# Shaping a minibinder against ribosomal protein L11 methyltransferase

Our target was ribosomal protein L11 methyltransferase, represented by this sequence: MWVWSKLSGAKWMDAWEDRFYGNPNAVISKLKTQKTVRVEVYTQTKEEAETIKKQFGGSVRKLVHQNWAAITEPERPPIRIRNSVIISGARDDDARSILEEEFPGRHIIQIPADMAFGTGDHATTSTCLRFMVDIAKERNAANSDWAMLDLGCGSGVIAIAARMLGAKNCHGMDFDPQAVKVAKRNVERNGVNKVKMTETDVLKWKPEKQWPVVVANMFSTILQQAFPTIVKAMENDADLVVSGILHDQWDETRLVAEKYGLSFNRVVRKGKWITARGVKL

We started from this 90-residue minibinder: MSFEDSFDYIIEILYVYFGDDDDVSVKAQESKNGKVLFMKIRGKEYRAIRLENYLIIENEKISAVIPKEEDIEEFFRDFRVALKYVLFGN

The predicted pose of the binder on its target:
């Protein structure tokens, strides 16, 4: 692939847009000063780019790219959650020992990369974990025994983190039997006890006990249907964390939750995703 | 995943890996026409470029080219790795 490019005065931007009208591979953008535009046309052949250069001047370059497909699966950097938790995709004990030396006094959780972040919910998961660290600090400082329910648990990372952060016991639920199998394997891999993982459809589930901490990371449409059940699963002073909510669905989701007596006091947006912390009124 | 959704995913990855706690060094902004995502990470500038049949992610020296929408999920499975090498070099 080849690129013809030229810098031009911003007053000519409309003229350049007219000249390359209907060309989906023409890109015109203002530089940070707003006085200069960069005009770029991406071409399959050198000859196409050189033809444009002959007409308008500027420069032609070959796109130089690294063959990323030939790179062996290099280790991704560990995910840092506050000053308390490190999440690693590495599987072996040598990697854990290195992280324990690099990050002394932090909880190391090993979640293999392809298991922890399957659908790209990284912003929702990391923000849920940040809230979990905050909740754990508050409850531990209050000398409160606390347990945690994780609805839509996926890899189980939130429940595993809560256990390491001081939860007396944790219960993860997912309707997907493969997610539950992965979550159980991750519980075993990380050597935590008192973490239970079950295959459960939250929309069909009837809670028989209540939890002081509930996390629900699921799509807004499912979450809205689950709020009556979530409220029944919450103790009167429970903390709730919800995520998996698109930004443009937040107002709708919040209003439904408020009808069931929920109130949110912290709302975090990362990219298009909302994560919110709230209470039962 | 479409090329249209790719910028939202890139922004999400940037905030997971680089935008946390006291780190204000991550900025991302789309161009007015939505064809370019400008990224500034720890003082260095990068671009993602959305063409008809391509997504391009580049710095001054290196470009990652994604030629098909059907390859987006495969690329984004490896994108965390490629992002490190493309955006920060070796």
């Amino acid at each position: 692939m080849w690129v013809w490019s030229k810098l031009s005065g911003a007053k000519w931007m409309d003229a350049w847009e007219d000249r390359f009208y209907g060309n989906p591979n023409a890109v015109i953008s203002k530089l940070k000063t707003q006085k200069t535009v960069r005009v770029e046309v991406y071409t399959q052949t050198k000859e196409e780019a050189e033809t444009i250069k002959k007409q308008f001047g500027g420069s032609v370059r070959k796109l130089v790219h690294q063959n990323w497909a030939a790179i062996t699966e290099p280790e991704r950097p560990p995910i840092r959650i506050r000053n308390s938790v490190i999440i690693s995709g590495a599987r072996d004990d040598d990697a854990r020992s290195i992280l324990e030396e690099e990050f002394p006094g932090r909880h190391i959780i090993q979640i293999p990369a392809d298991m922890a972040f399957g659908t790209g919910d990284h912003a929702t998961t990391s923000t849920c974990l940040r809230f979990m660290v905050d909740i754990a600090k508050e409850r531990n400082a209050a000398n409160s025994d606390w347990a945690m329910l994780d609805l839509g648990c996926g890899s189980g990372v939130i429940a595993i983190a809560a256990r390491m952060l001081g939860a007396k016991n944790c219960h993860g639920m997912d309707f997907d039997p493969q997610a539950v199998k992965v979550a159980k394997r991750n519980v075993e891999r990380n050597g935590v006890n008192k973490v239970k993982m079950t295959e459960t459809d939250v929309l069909k589930w009837k809670p028989e006990k209540q939890w002081p901490v509930v996390v629900a990371n699921m799509f807004s449409t499912i979450l809205q249907q689950a709020f009556p059940t979530i409220v029944k699963a919450m103790e009167n002073d429970a903390d709730l964390v919800v995520s998996g909510i698109l930004h443009d669905q937040w107002d709708e989701t919040r209003l439904v939750a408020e009808k069931y007596g929920l109130s949110f006091n912290r709302v975090v947006r990362k990219g298009k995703w909302i994560t919110a912390r709230g209470v039962k009124l | 995943m479409s090329f249209e959704d790719s910028f939202d995913y890139i922004i999400e990855i940037l905030y997971v890996y680089f935008g946390d706690d006291d780190d204000v060094s991550v900025k991302a902004q789309e161009s007015k026409n939505g064809k370019v995502l400008f990224m500034k990470i720890r003082g260095k500038e990068y671009r993602a470029i959305r063409l008809e049949n391509y997504l391009i992610i580049e710095n001054e020296k290196i470009s990652a080219v994604i030629p098909k929408e059907e390859d987006i999920e495969e690329f984004f499975r490896d994108f965390r790795v490629a992002l490190k090498y493309v955006l920060f070099g070796n």

Let's begin with the site. On the target, a sheet carrying M1 and Y42 lay near a helix bearing W68 and a proline-rich loop that included E73, P74 and R76. Farther along were a helix carrying H122 and R130, and the stretch from K270 to W273.

All the structures here were computed rather than measured, and every verdict on binding is a prediction drawn from a modelled interface. The starting binder could not be placed on the target with confidence. A script chose the mutations, always applying them to the best design so far.

## The second helix and its neighbours

Set against the starting sequence, D21Y+K84Y was predicted to outperform it by a wide margin. The binder now had a defined placement. Its Y84, in the second helix, lay against the target's E73, P74 and R76 and formed a hydrogen bond with target D121. Tyrosine suits such a spot, offering a flat ring to proline and arginine and a hydroxyl to polar partners. The binder's Y21, in a loop, made no consistent contact. That points toward Y84, although the two arrived together and we cannot divide the credit. Both were carried forward.

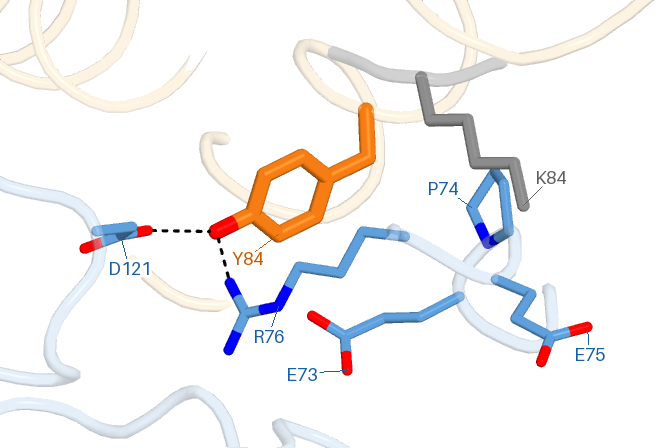
K84Y beside target E73, P74, E75, R76 and D121, with the old side chain in gray, the new one in orange and target residues in blue. In every panel, a dashed line is a polar contact in that particular model; only those that persist from model to model count as bonds in the text.

A quick look at A64G+A82E suggested that it hurt predicted binding badly. Both binder alanines, one in the fifth strand and one in the second helix, had rested against the target's W68. Afterwards the binder shifted: its G64 made a backbone hydrogen bond with target V64, and its E82 only grazed target T72. Removing one methyl group and replacing another with a charged side chain plausibly spoiled the nonpolar seat for the tryptophan, though either mutation could have dominated. Neither was kept.

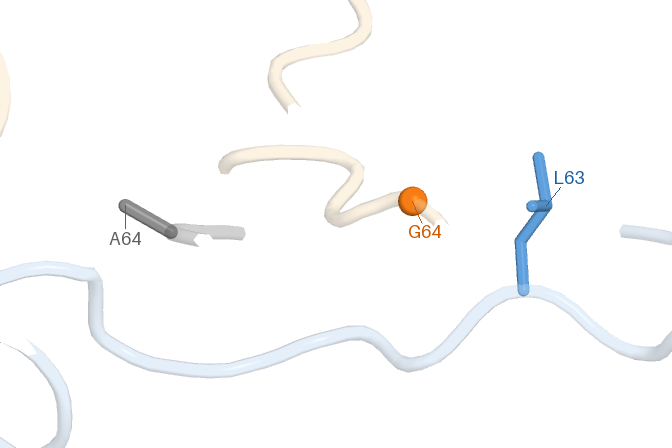
A64G near target L63, with the old binder superimposed on the new pose.

Against the target, the I72W design was predicted to perform far worse than the best design so far. Neither isoleucine nor tryptophan at this position in the binder's second helix touched the target consistently, yet the binder adopted a different pose. Direct contacts do not explain the loss, although the larger ring may have disturbed the binder's own packing. The isoleucine stayed.

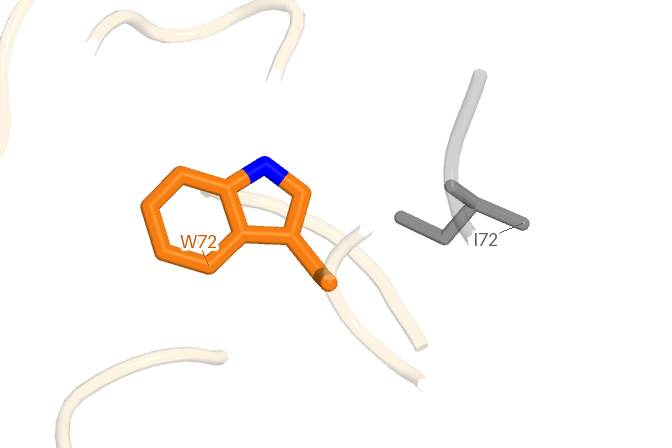
I72W, with the old binder superimposed on the new pose and no target residue near enough to draw.

The outcome of Y85F was a large predicted loss of binding. The binder's Y85, also in the second helix, had nestled against the target's W68 and P74, and with phenylalanine no reliable pose emerged. Notice that only a hydroxyl was removed. It may have mattered, but no hydrogen bond to the target accounted for that. The tyrosine was retained.

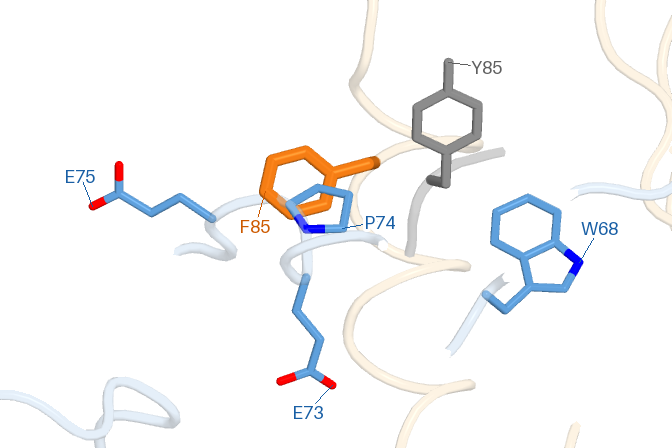
Y85F overlaid on the earlier pose, with target W68, E73, P74 and E75.

## The first helix, the sheet and a loop

The expected effect of E12D+E58I on affinity was strongly detrimental. The binder's E12, in the first helix, had leaned on target W273, whereas the shorter aspartate found no regular partner. In the fourth strand, the binder's E58 had formed a salt bridge with target R61, which isoleucine could merely touch. The whole binder docked differently. Lost reach and lost charge pairing are both reasonable explanations, and the pair was dropped.

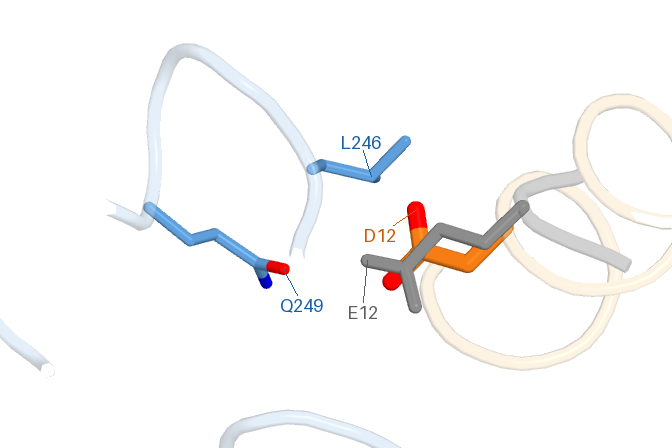
E12D with target L246 and Q249, the old binder superimposed on the new pose.

Compared with the best design so far, I11L+D20E was predicted to underperform it severely. The binder's I11, in the first helix, had no lasting target contact, but its loop residue D20 had made a salt bridge with target R130. The new design could not be placed reliably. Glutamate keeps the charge, so its extra length may have been the problem, or leucine may have altered the binder's internal fit. Neither went forward.

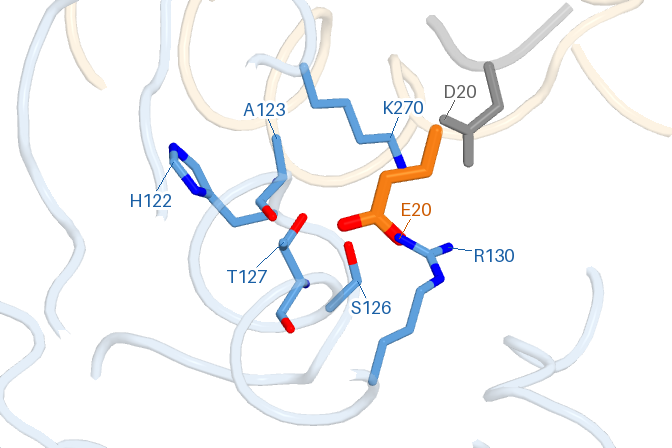
D20E overlaid on the earlier pose, with target H122, A123, S126, T127, R130 and K270.

## The faces of the two helices

At a glance, Y84L seemed to hurt predicted binding greatly. The binder's tyrosine had covered target E73, P74 and R76 and bonded to target D121, while leucine held on to none of them. As the binder shifted, its E12 also left target W273 and its Y17 lost a hydrogen bond to target R76. This single mutation suggests that the tyrosine helped position the wider interface, and it stayed.

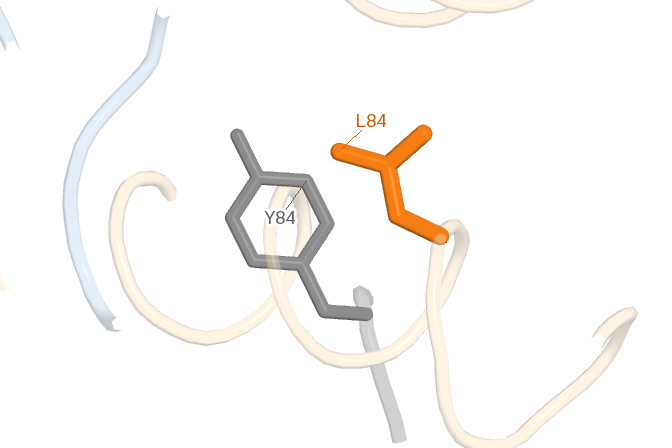
Y84L, with the old binder superimposed on the new pose and no target residue within drawing distance.

Against this target, the Y15D design was predicted to perform better than the best design so far. The binder's Y15, in the first helix, had only brushed target K270. Aspartate formed salt bridges with the target's K270 and R130, along with a backbone hydrogen bond to the latter. The binder's D20 also gained contacts with target I81 and R82, although its Y85 let go of target P74. The likely lesson is that this basic patch suited a compact acid better than a loosely engaged ring. Y15D was carried forward with D21Y+K84Y.

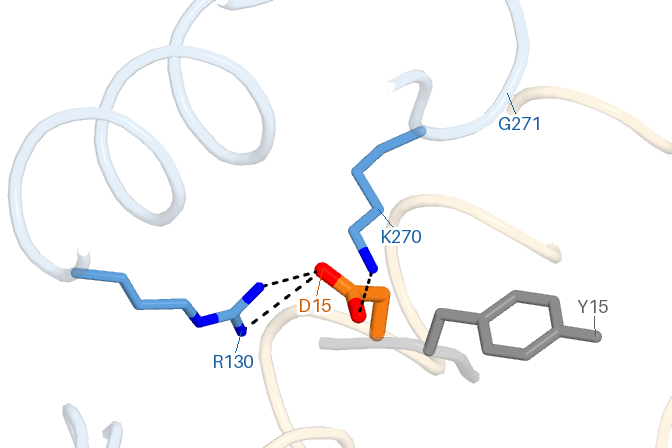
Y15D beside target R130, K270 and G271.

## A turn in the sheet, and the helices

The predicted outcome of E52K was a large loss of binding. In the loop between the binder's third and fourth strands, lysine did what glutamate had done, touching target P24 and making a backbone hydrogen bond to target N25. Yet the pose moved, and the binder's D15 lost its hold on target R130. The local contacts do not explain this, though reversing the charge may have favored another orientation. The glutamate remained.

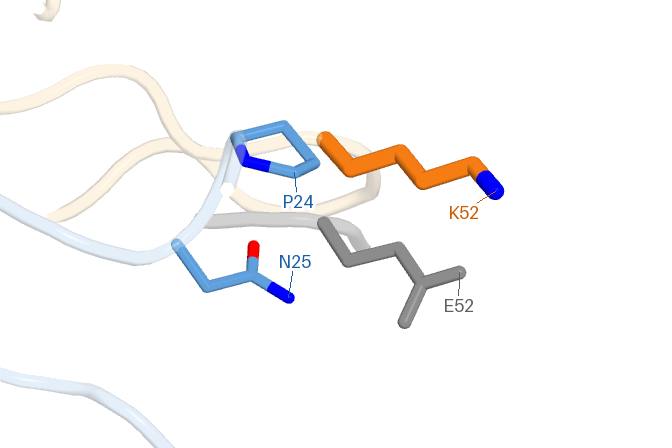
E52K with target P24 and N25, the old binder superimposed on the new pose.

For V16P+L51M, the computed effect on affinity was heavily detrimental. The binder's V16 had sat against target I79 and H122, and its loop residue L51 against target M1, N25 and Y42. No dependable pose remained. Proline lacks the backbone hydrogen that a helix relies on and could have distorted the first helix, while flexible methionine may have fitted less snugly than leucine. We cannot separate the two, and both were discarded.

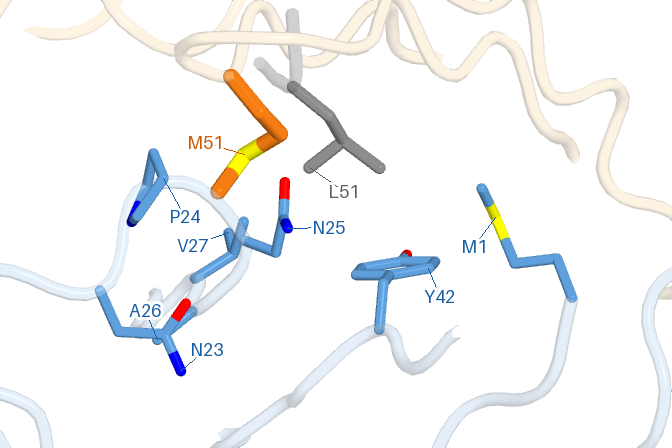
L51M overlaid on the earlier pose, among target residues including M1, P24, N25 and Y42.

Set beside the best design so far, R77K was predicted to fall far short. The binder's R77, in the second helix, had made only glancing contact with target A69, and lysine preserved its charge. Even so, the design had no convincing placement. So slight a contact does not account for the result, and the arginine was kept.

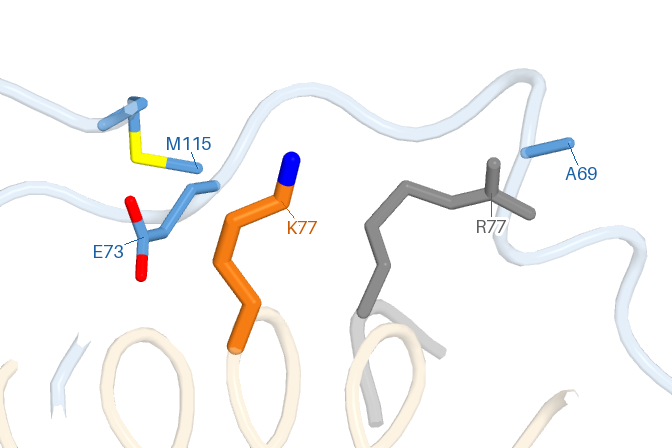
R77K overlaid on the earlier pose, with target A69, E73 and M115.

A quick pass over R50F+D78Y indicated that it hurt predicted binding. Position 50, in the binder's third strand, engaged the target neither before nor after. In the binder's second helix, D78 had touched target W68, and tyrosine reached target A69 as well. Elsewhere, however, the binder's D20 stopped packing against target R130 and its L51 left target M1. Those losses may have outweighed the gains, though we cannot say which mutation caused them. The pair was set aside.

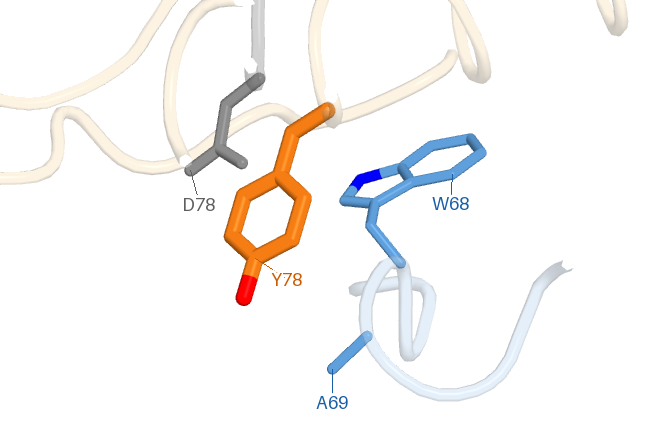
D78Y beside target W68 and A69.

Against the target, D8W+L51F was expected to perform far worse than the best design so far. The binder's D8, in the first helix, had lain against target G271, and its L51 against target M1, N25 and Y42. With both enlarged, no trustworthy pose was found. Crowding at either site is plausible, as is the cost of removing an acid near the target's lysines. Neither mutation was retained.

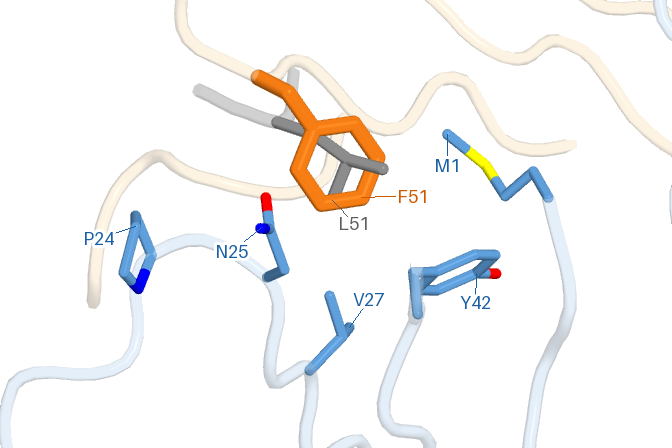
L51F overlaid on the earlier pose, with target M1, P24, N25, V27 and Y42.

## Around the target's W68 and the loop beyond

The outcome of A64K was a steep loss of modelled binding. Lysine in the binder's fifth strand still touched target W68, as alanine had. But the binder shifted, separating its D15 from target R130 and ending the packing of its Y17 against target R76. A long, charged side chain may have been accommodated here only at the expense of distant contacts. The alanine stayed.

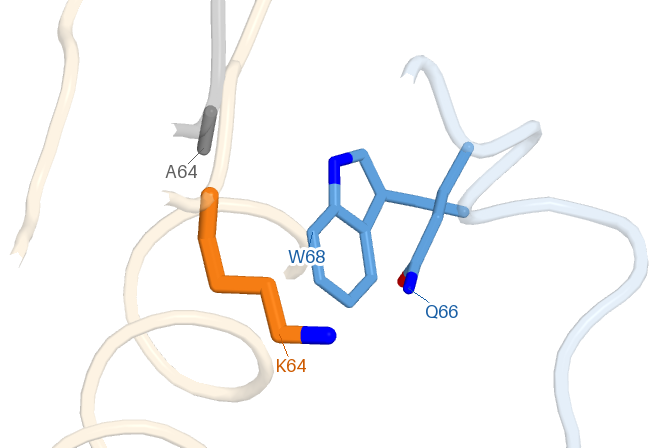
A64K beside target Q66 and W68.

From D78N, no real effect on affinity was expected. Asparagine in the binder's second helix kept aspartate's contact with target W68 and added hydrogen bonds to the backbone of target W68 and A69, as an amide donor can. Other contacts were exchanged: the binder's Q29 gained target K30, for example, while its L51 lost target M1. Gains and losses apparently balanced, suggesting that the charge here was dispensable. The mutation was not carried forward.

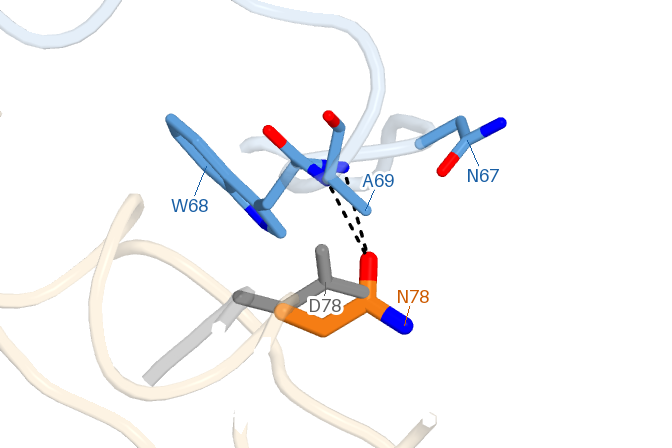
D78N beside target N67, W68 and A69.

Relative to the best design so far, R80S+Y84H was predicted to underperform by a wide margin. In the binder's second helix, R80 had formed a salt bridge with target E73, which serine could not replace. The binder's Y84 had lain across target E73, P74 and R76, by now hydrogen bonding to that arginine, whereas histidine merely skimmed target D121. The pose slid, and the first helix lost contacts with target K272 and W273. Either mutation could have loosened the grip on the loop, and neither was kept.

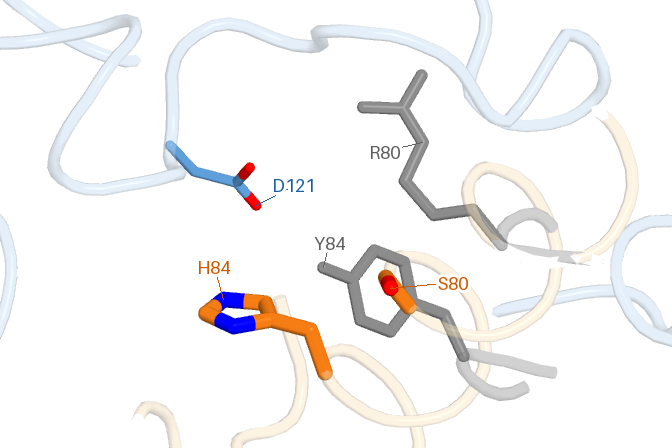
R80S+Y84H with target D121, the old binder superimposed on the new pose.

## The whole interface

The best design overall carried Y15D+D21Y+K84Y. It had a confidently modelled interface and was predicted to bind far better than the start.

Here is its sequence: MSFEDSFDYIIEILDVYFGDYDDVSVKAQESKNGKVLFMKIRGKEYRAIRLENYLIIENEKISAVIPKEEDIEEFFRDFRVALYYVLFGN

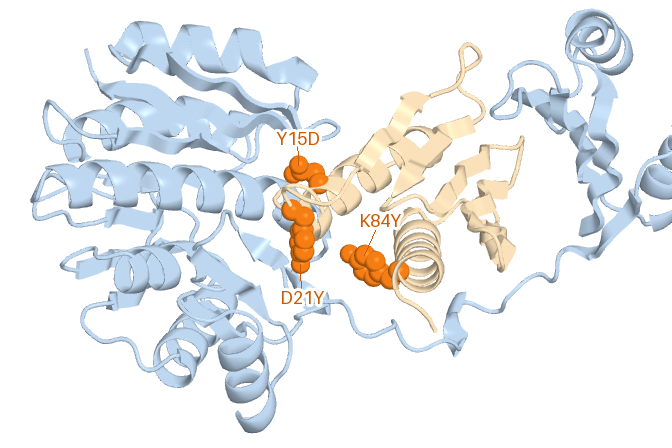
The final complex, with the target in pale blue, the binder in pale orange and the side chains of Y15D+D21Y+K84Y as orange spheres.

So what does this target want? Along the binder's second helix, the predictions favored tyrosine at 84 against the target's E73, P74 and R76, with the binder's R80 pairing with that glutamate. Around target W68, they favored small nonpolar side chains at binder positions 64 and 82 and tyrosine at 85, while position 78 accepted aspartate or asparagine.

Facing the target's basic R82, R130, K270 and K272, the favored design presented acids at binder positions 5, 15 and 20, with the clearest evidence at 15. The binder's E12 reached target W273, its V16 and Y17 covered target I79, and its L51 sat against target M1 and Y42, although none of these was tested alone.

The predictions argued against giving up either binder tyrosine at 84 or 85, placing lysine at 52, 64 or 77, or putting tryptophan at 72. Proline at 16 and replacements for the binder's L51 were disfavored too, but were only tried in pairs. Above all, the predictions favored side chains that suited their own patch while leaving both helices seated on the target.